The starting design is a 63-residue minibinder set against a cyclic nucleotide-binding protein from Betaproteobacteria, or possibly one domain of it. None of these binders has been made or assayed, so all structures and effects on binding are predictions.

Target sequence: MHPNRLELLQRMPIFGGIREEALAVLLQRARVAVVPTADYFFRENDPAQSMFVLEAGSVRVIKSWQGRDVELRRLAPGDCFGEMALIDLYPRSASIRAAEDCRALEFGPEDLMHLFEHDMEQFALIQMNLARELSRRLRDTDAKLFRVKMGEAPERPQG

Starting binder: NKLEEIDKDELQIYIDRLRRVIADGNGATEKIKKIFRQIRKRFDLDFKVTLVLINIVFAILQQ

Predicted starting complex, target first:
Amino acid sequence: MHPNRLELLQRMPIFGGIREEALAVLLQRARVAVVPTADYFFRENDPAQSMFVLEAGSVRVIKSWQGRDVELRRLAPGDCFGEMALIDLYPRSASIRAAEDCRALEFGPEDLMHLFEHDMEQFALIQMNLARELSRRLRDTDAKLFRVKMGEAPERPQG
Amino acid sequence: NKLEEIDKDELQIYIDRLRRVIADGNGATEKIKKIFRQIRKRFDLDFKVTLVLINIVFAILQQ
């Protein structure tokens, strides 16, 4: 087990409050994805199979409409992407493209089912954390959409 | 998709059993795992569909 990987997972919102033993179960089964700069982890509308945790590099979240690509946001080490594959049966909702050379941990449905069998309470906590994270992202997106509709630039974070 | 093919009335029987197991509390963790294994086998589900179904049923049980 790579100690840096465990610490990485422990700092993520979706793994908040999750015991080290449960994270170790996930890490034992994790695969490593290496994606060079400008290449894609996956494209919008691909079949969704797995989620990823970014270990190194950065990625762009991209959606397109009629051939026009729009970068929605960038993700950094410690961020997860593709996690909707664990929630529903829909295709990938956006493209994930490497902005620099990337390395990521990859988890599939069978890995989460293994955790469910091993420690159902920890599995349930992860699902609750994921629901809360998605709720927060929806709330942030609604706020940004509202400001765009009112003609204002997004407000910069201030202490 | 396989999720849409599940007989909802039959699935509801399993959901009702899950409600009772959770309300009772005794040995609930192992009983819940057993019930989901029965669901997976009964409807011939793969792991992805099973995982999604678990999340849906937990959401239903939260209501």

The binder's third helix lies across a largely nonpolar patch, with Leu51 and Ile54 reaching the target's Met113 and Phe123. Its Lys48 and Val52 meet the target's loop at Asp88 and Leu89. The second helix runs alongside the target's Phe116, Glu117 and Met120.

## Design 1

With tryptophan in place of both Phe36 and Leu51, and glutamine in place of Asn55, the binder scores far below the start and has no reliable pose. Leu51 sits among the target's Leu86, Pro109, Leu112, Met113 and Phe123, where tryptophan may be too bulky. Phe36's packing on target Phe116 and Asn55's hydrogen bonds to target Leu86 and Gln127 are also at stake, so the cause is unresolved.

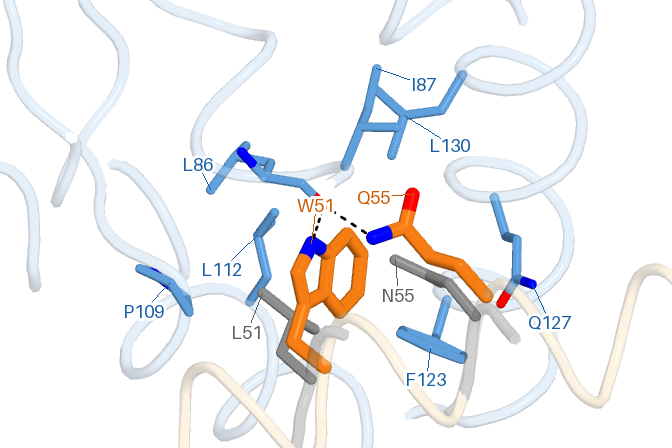
Tryptophan at 51 and glutamine at 55 near target Leu86, Phe123 and Gln127, with old side chains gray, new ones orange and target residues blue. Each close-up shows one of several predicted models, with close polar atoms joined by dashes; the text goes by what most predictions agree on, which may be fewer bonds.

## Design 2

Phenylalanine in place of Ile54 scores below the start, and its placement is uncertain. Isoleucine fits against the target's Met113, Phe116 and Phe123. Both side chains are hydrophobic, so the ring's size or shape is the likely problem.

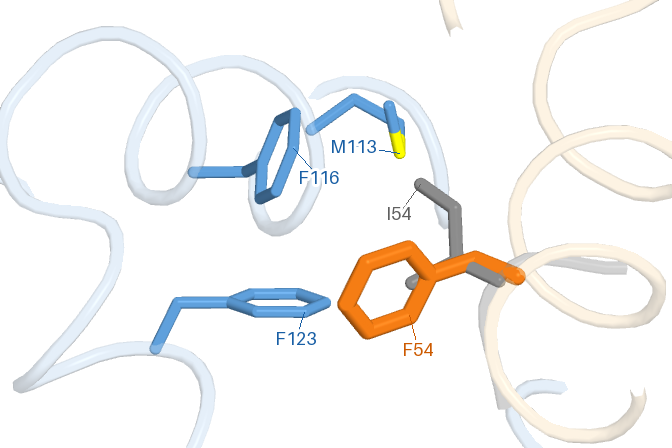
Phenylalanine at 54 beside target Met113, Phe116 and Phe123.

## Design 3

Lysine in place of Ile32, aspartate in place of Phe47 and threonine in place of Ile54 together score far below the start. No dependable complex emerges. The original residues cover the target's Met120, Pro109, Met113 and Phe116, and shedding so much nonpolar surface at once may weaken that packing.

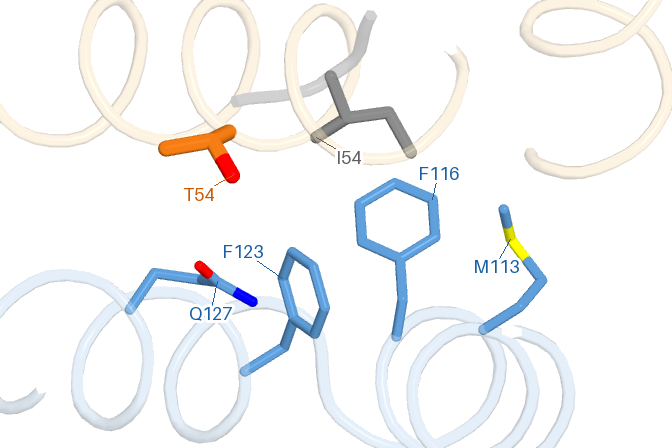
Threonine at 54 with target Met113, Phe116, Phe123 and Gln127.

## Design 4

This design has histidine in place of Phe47, lysine in place of Leu51 and alanine in place of Val52. It scores far below the start, without a settled pose. Lysine would bring charge into the hydrophobic pocket around 51, and alanine offers the target's Ile87 and Leu89 less surface. Either could contribute, as could the histidine.

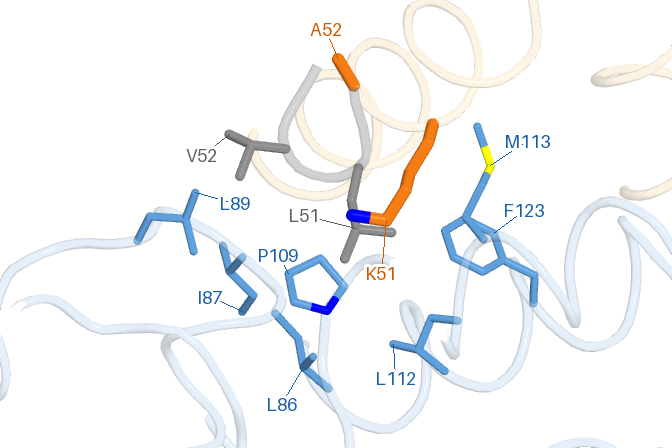
Lysine at 51 and alanine at 52 near target Leu86, Ile87 and Leu89.

## Design 5

Tyrosine in place of Arg37, leucine in place of Val52 and glycine in place of Asn55 leave the binder scoring far below the start. Its position is unclear. Tyrosine cannot keep the salt bridge to target Glu117, while glycine has no side chain to bond with target Gln127 and may loosen the helix.

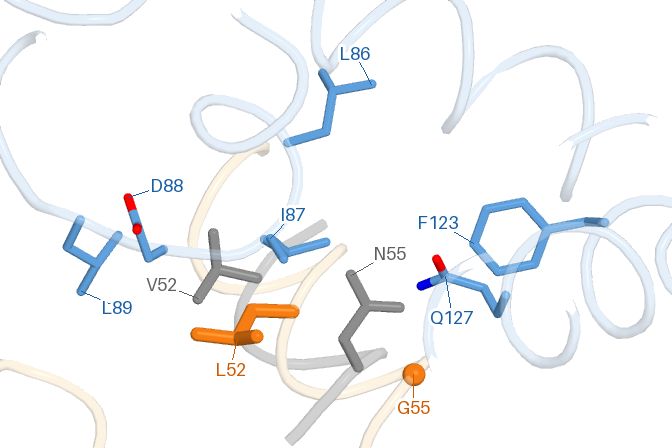
Leucine at 52 and glycine at 55 near target Ile87, Leu89 and Gln127.

## Design 6

Glutamate in place of Lys33, aspartate in place of Lys48 and serine in place of Thr50 also score far below the start, with no trustworthy pose. The lysines hydrogen-bond to the target's backbone at Glu117 and Ala48. Acidic side chains cannot donate such bonds and might be repelled by target Glu117 and Asp88.

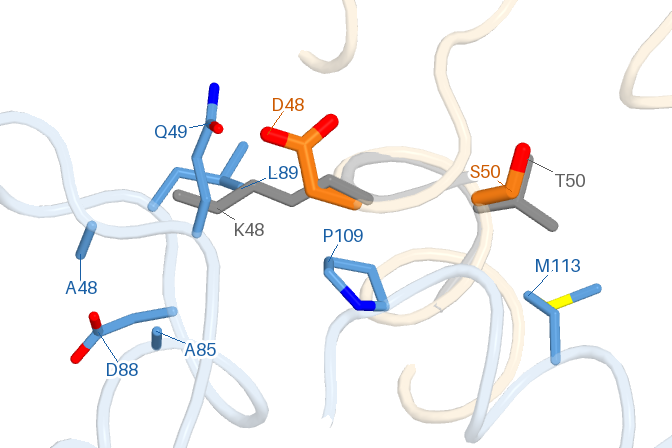
Aspartate at 48 and serine at 50 near target Ala48, Asp88 and Met113.

## Design 7

Asparagine in place of Gly27, aspartate in place of Thr29 and phenylalanine in place of Ala59 score level with the start. Positions 27 and 59 make no lasting contact before or after, and Asp29 touches target Met120 as threonine does. Binder Lys48 gains a bond to target Asp88's backbone, without evident benefit. The start remains the best design so far.

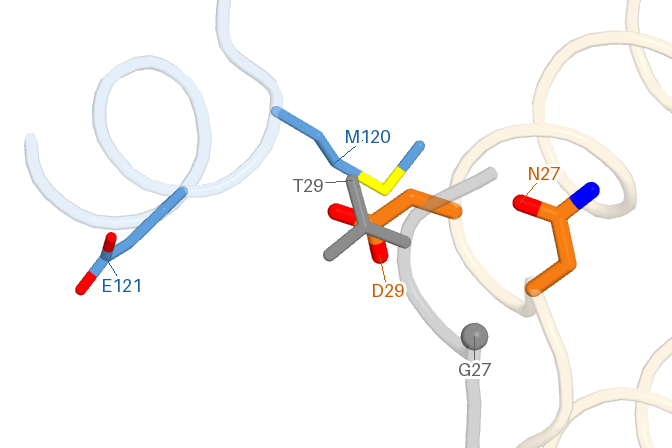
Aspartate at 29 and asparagine at 27 with target Met120 and Glu121.

## Design 8

With asparagine in place of Arg37, leucine in place of Phe47 and arginine in place of Lys48, the binder scores above the start. Arg48 keeps the hydrogen bond to target Ala48 and adds others to the backbone of Ala85, Asp88 and Tyr90, as suits a group with several donors. Asn37 gives up the salt bridge, and Leu47 stays on target Glu110 and Met113 but leaves Pro109. The gain belongs to the combination, which becomes the best design so far.

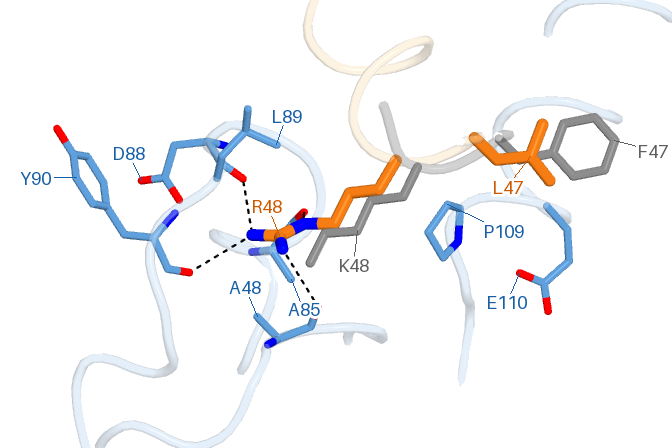
Arginine at 48 and leucine at 47 near target Ala48, Asp88, Tyr90 and Glu110.

## Design 9

Lysine in place of Arg48 scores about even with the best design so far. It bonds to the target's backbone at Ala48 and Asp88 but not Ala85 or Tyr90, while binder Leu47 picks up target Pro109. Arginine's extra bonds therefore seem insufficient to explain the previous gain. Arg48 stays.

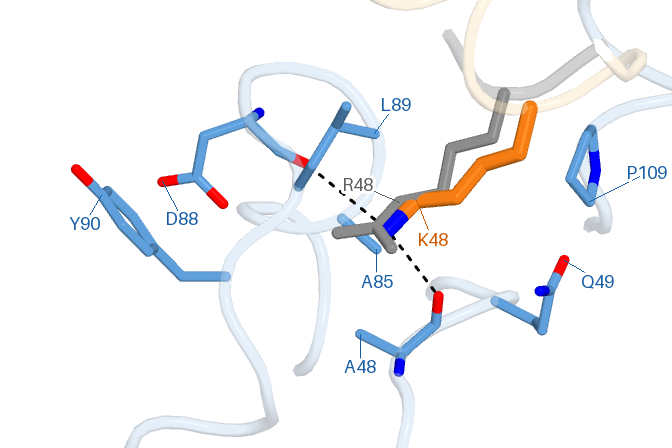
Lysine at 48 among target Ala48, Ala85, Asp88 and Tyr90.

## Design 10

Lysine in place of Leu47, phenylalanine in place of Leu51 and serine in place of Asn55 score far below the best design so far. The binder cannot be placed with confidence. A ring may crowd the pocket at 51, and serine may fall short of target Gln127, though no edit is isolated.

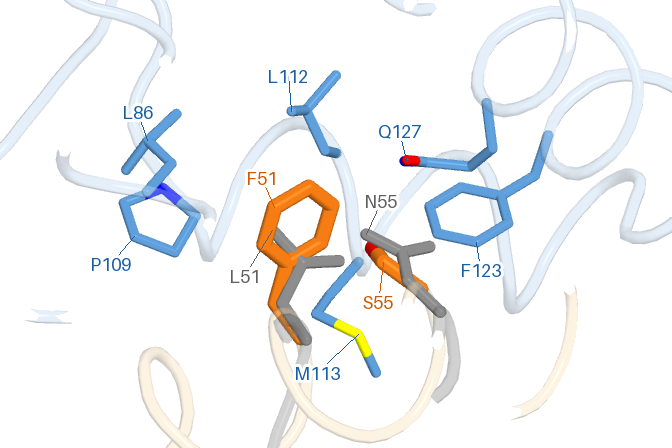
Phenylalanine at 51 and serine at 55 near target Leu112, Phe123 and Gln127.

## Design 11

Glutamate in place of Leu3, on its own, scores far below the best design so far and yields no reliable pose. Leu3 lies in the binder's opening loop and touches only Leu89 on the target. That contact hardly explains so large a drop; the leucine may also support the binder's fold.

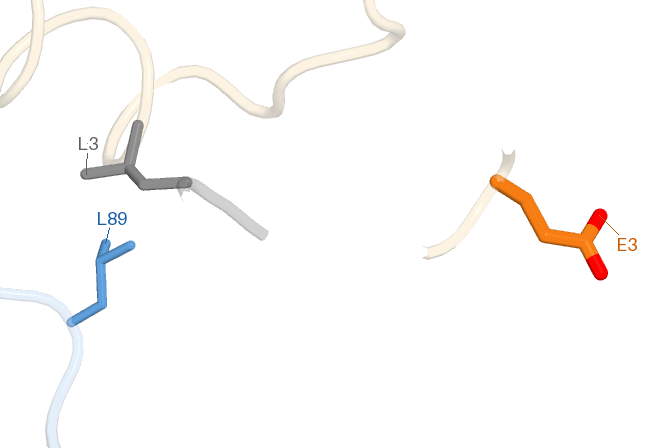
Glutamate at 3 near target Leu89, with the variant laid onto the earlier design's pose.

## Design 12

Aspartate in place of Leu47 scores above the best design so far and is carried forward. It keeps contact with target Glu110 and Met113 and adds Pro109, but sits close to Glu110's like charge, so the contacts do not readily explain the gain. Aspartate may favor the beginning of the third helix. Its presence in design 3 was evidently a poor guide to its own effect.

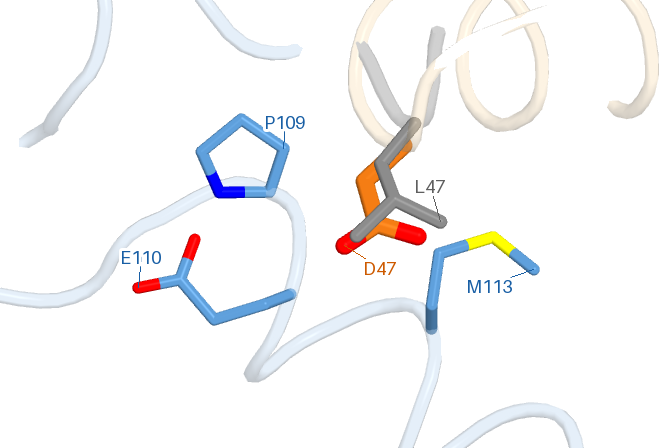
Aspartate at 47 beside target Pro109, Glu110 and Met113.

## Design 13

With glutamate in place of Val49, the binder scores above design 12 and becomes the best design so far. Both residues touch target Leu89, so no new partner accounts for this. Glutamate generally suits a helix better than valine, and its carbon stem can pack while its charge faces water.

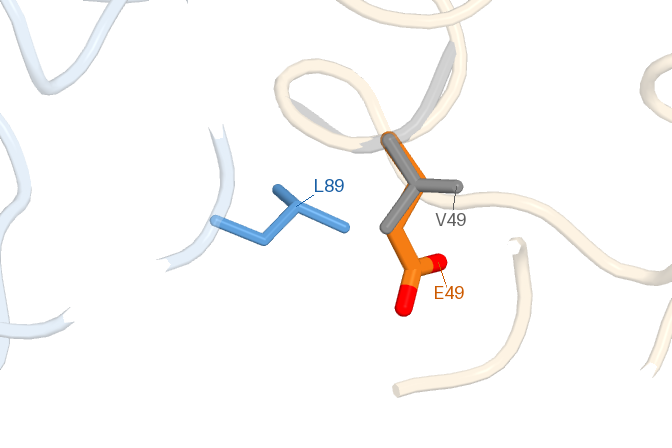
Glutamate at 49 beside target Leu89.

## Design 14

Leucine in place of Val52 scores below the best design so far. It still meets target Asp88 and Leu89 but loses Ile87, suggesting that the more compact valine fits this loop better. Val52 stays.

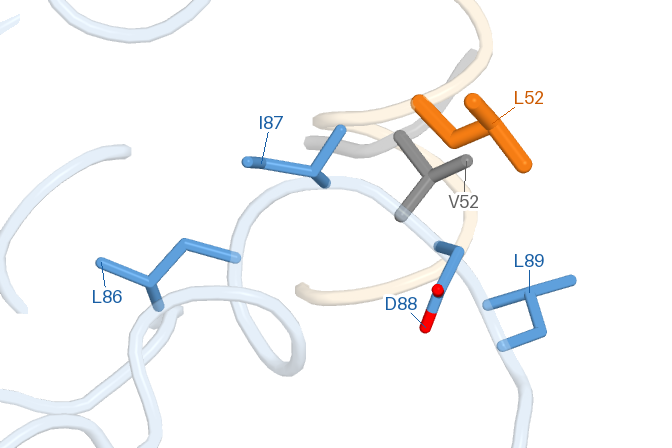
Leucine at 52 against target Ile87, Asp88 and Leu89.

## Design 15

Tyrosine in place of Arg48, glycine in place of Asn55 and leucine in place of Phe58 score far below the best design so far, leaving the pose in doubt. Tyrosine cannot reproduce arginine's backbone bonds, glycine forfeits the bond to target Gln127, and leucine offers less surface to target Phe116 and Met120. The share of each is unknown.

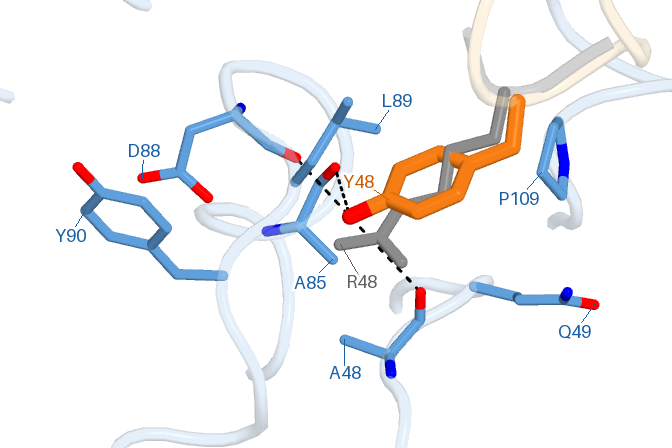
Tyrosine at 48 near target Ala48, Asp88 and Tyr90.

## Design 16

Isoleucine in place of Phe36, arginine in place of Asn37 and serine in place of Thr50 score above the best design so far, and all are kept. Arg37 restores the salt bridge to target Glu117, while Ile36 and Ser50 stay on target Phe116 and Met113. The binder's Lys33 and Arg40 now reach those same two residues, respectively, although its Phe58 leaves target Met120. The salt bridge and closer packing of the second helix may both help.

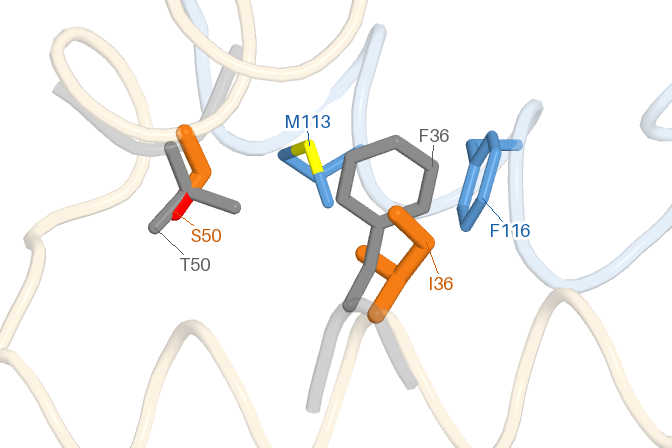
Isoleucine at 36 and serine at 50 with target Phe116 and Met113.

## Design 17

Serine in place of Asp24, phenylalanine in place of Ile36 and lysine in place of Arg48 score below the best design so far. Position 24 remains clear of the target. Phe36 still meets target Phe116, but binder Arg40 loses target Met113. Lys48 keeps its bond to target Ala48, lacking arginine's other backbone bonds and its salt bridge to Asp88. Since lysine was neutral in design 9, the loss may depend on the surrounding edits.

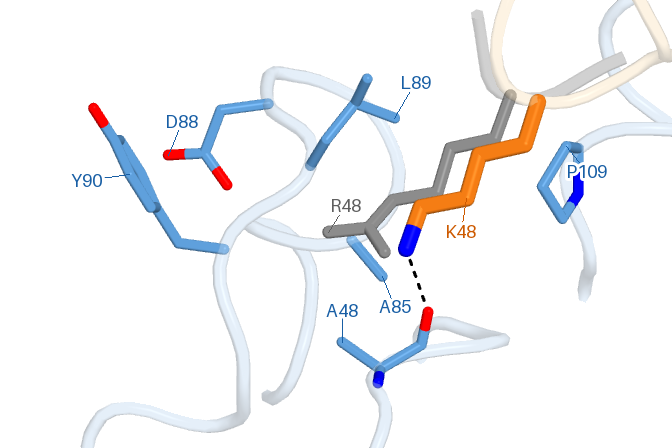
Lysine at 48 with target Ala48, Ala85, Asp88 and Tyr90.

## The resulting binder

Design 16 is the best overall, scoring far above the start with a confidently predicted interface. It differs from the start by Ile36, Asp47, Arg48, Glu49 and Ser50.

Final binder: NKLEEIDKDELQIYIDRLRRVIADGNGATEKIKKIIRQIRKRFDLDDRESLVLINIVFAILQQ

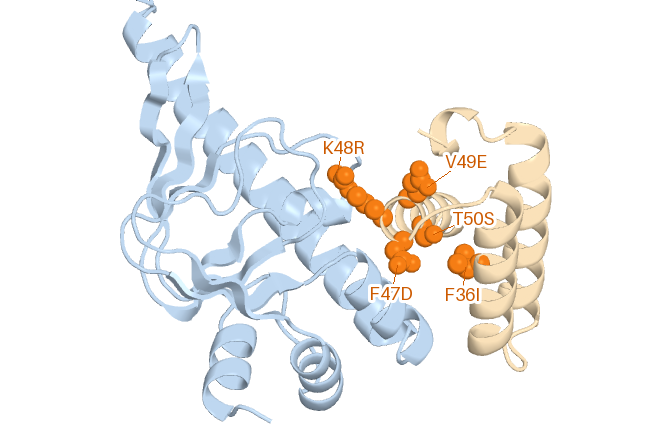
The whole complex, with the target pale blue, the binder pale orange and side chains that differ from the start as orange spheres.

The predictions favor aliphatic residues along the binder's third helix: Leu51 and Ile54 on the target's Met113 and Phe123 patch, and Val52 at its Leu89 loop. They also favor keeping Leu3. Larger residues at 52 and 54 and a charge at 3 each score lower alone, whereas the case against rings or charge at 51 rests on combined edits.

Around that core, the favored binder has a basic residue at 48, preferably arginine, bonding to the target's backbone near Asp88. Its Asn55 bonds to target Gln127, and its Ile36 and Phe58 cover target Phe116. Arg37 pairs with target Glu117, though that bridge appears dispensable. Acidic residues are favored at 47 and 49, while designs with acids at 33 and 48, or with Asn55 replaced, fare poorly, always alongside other edits.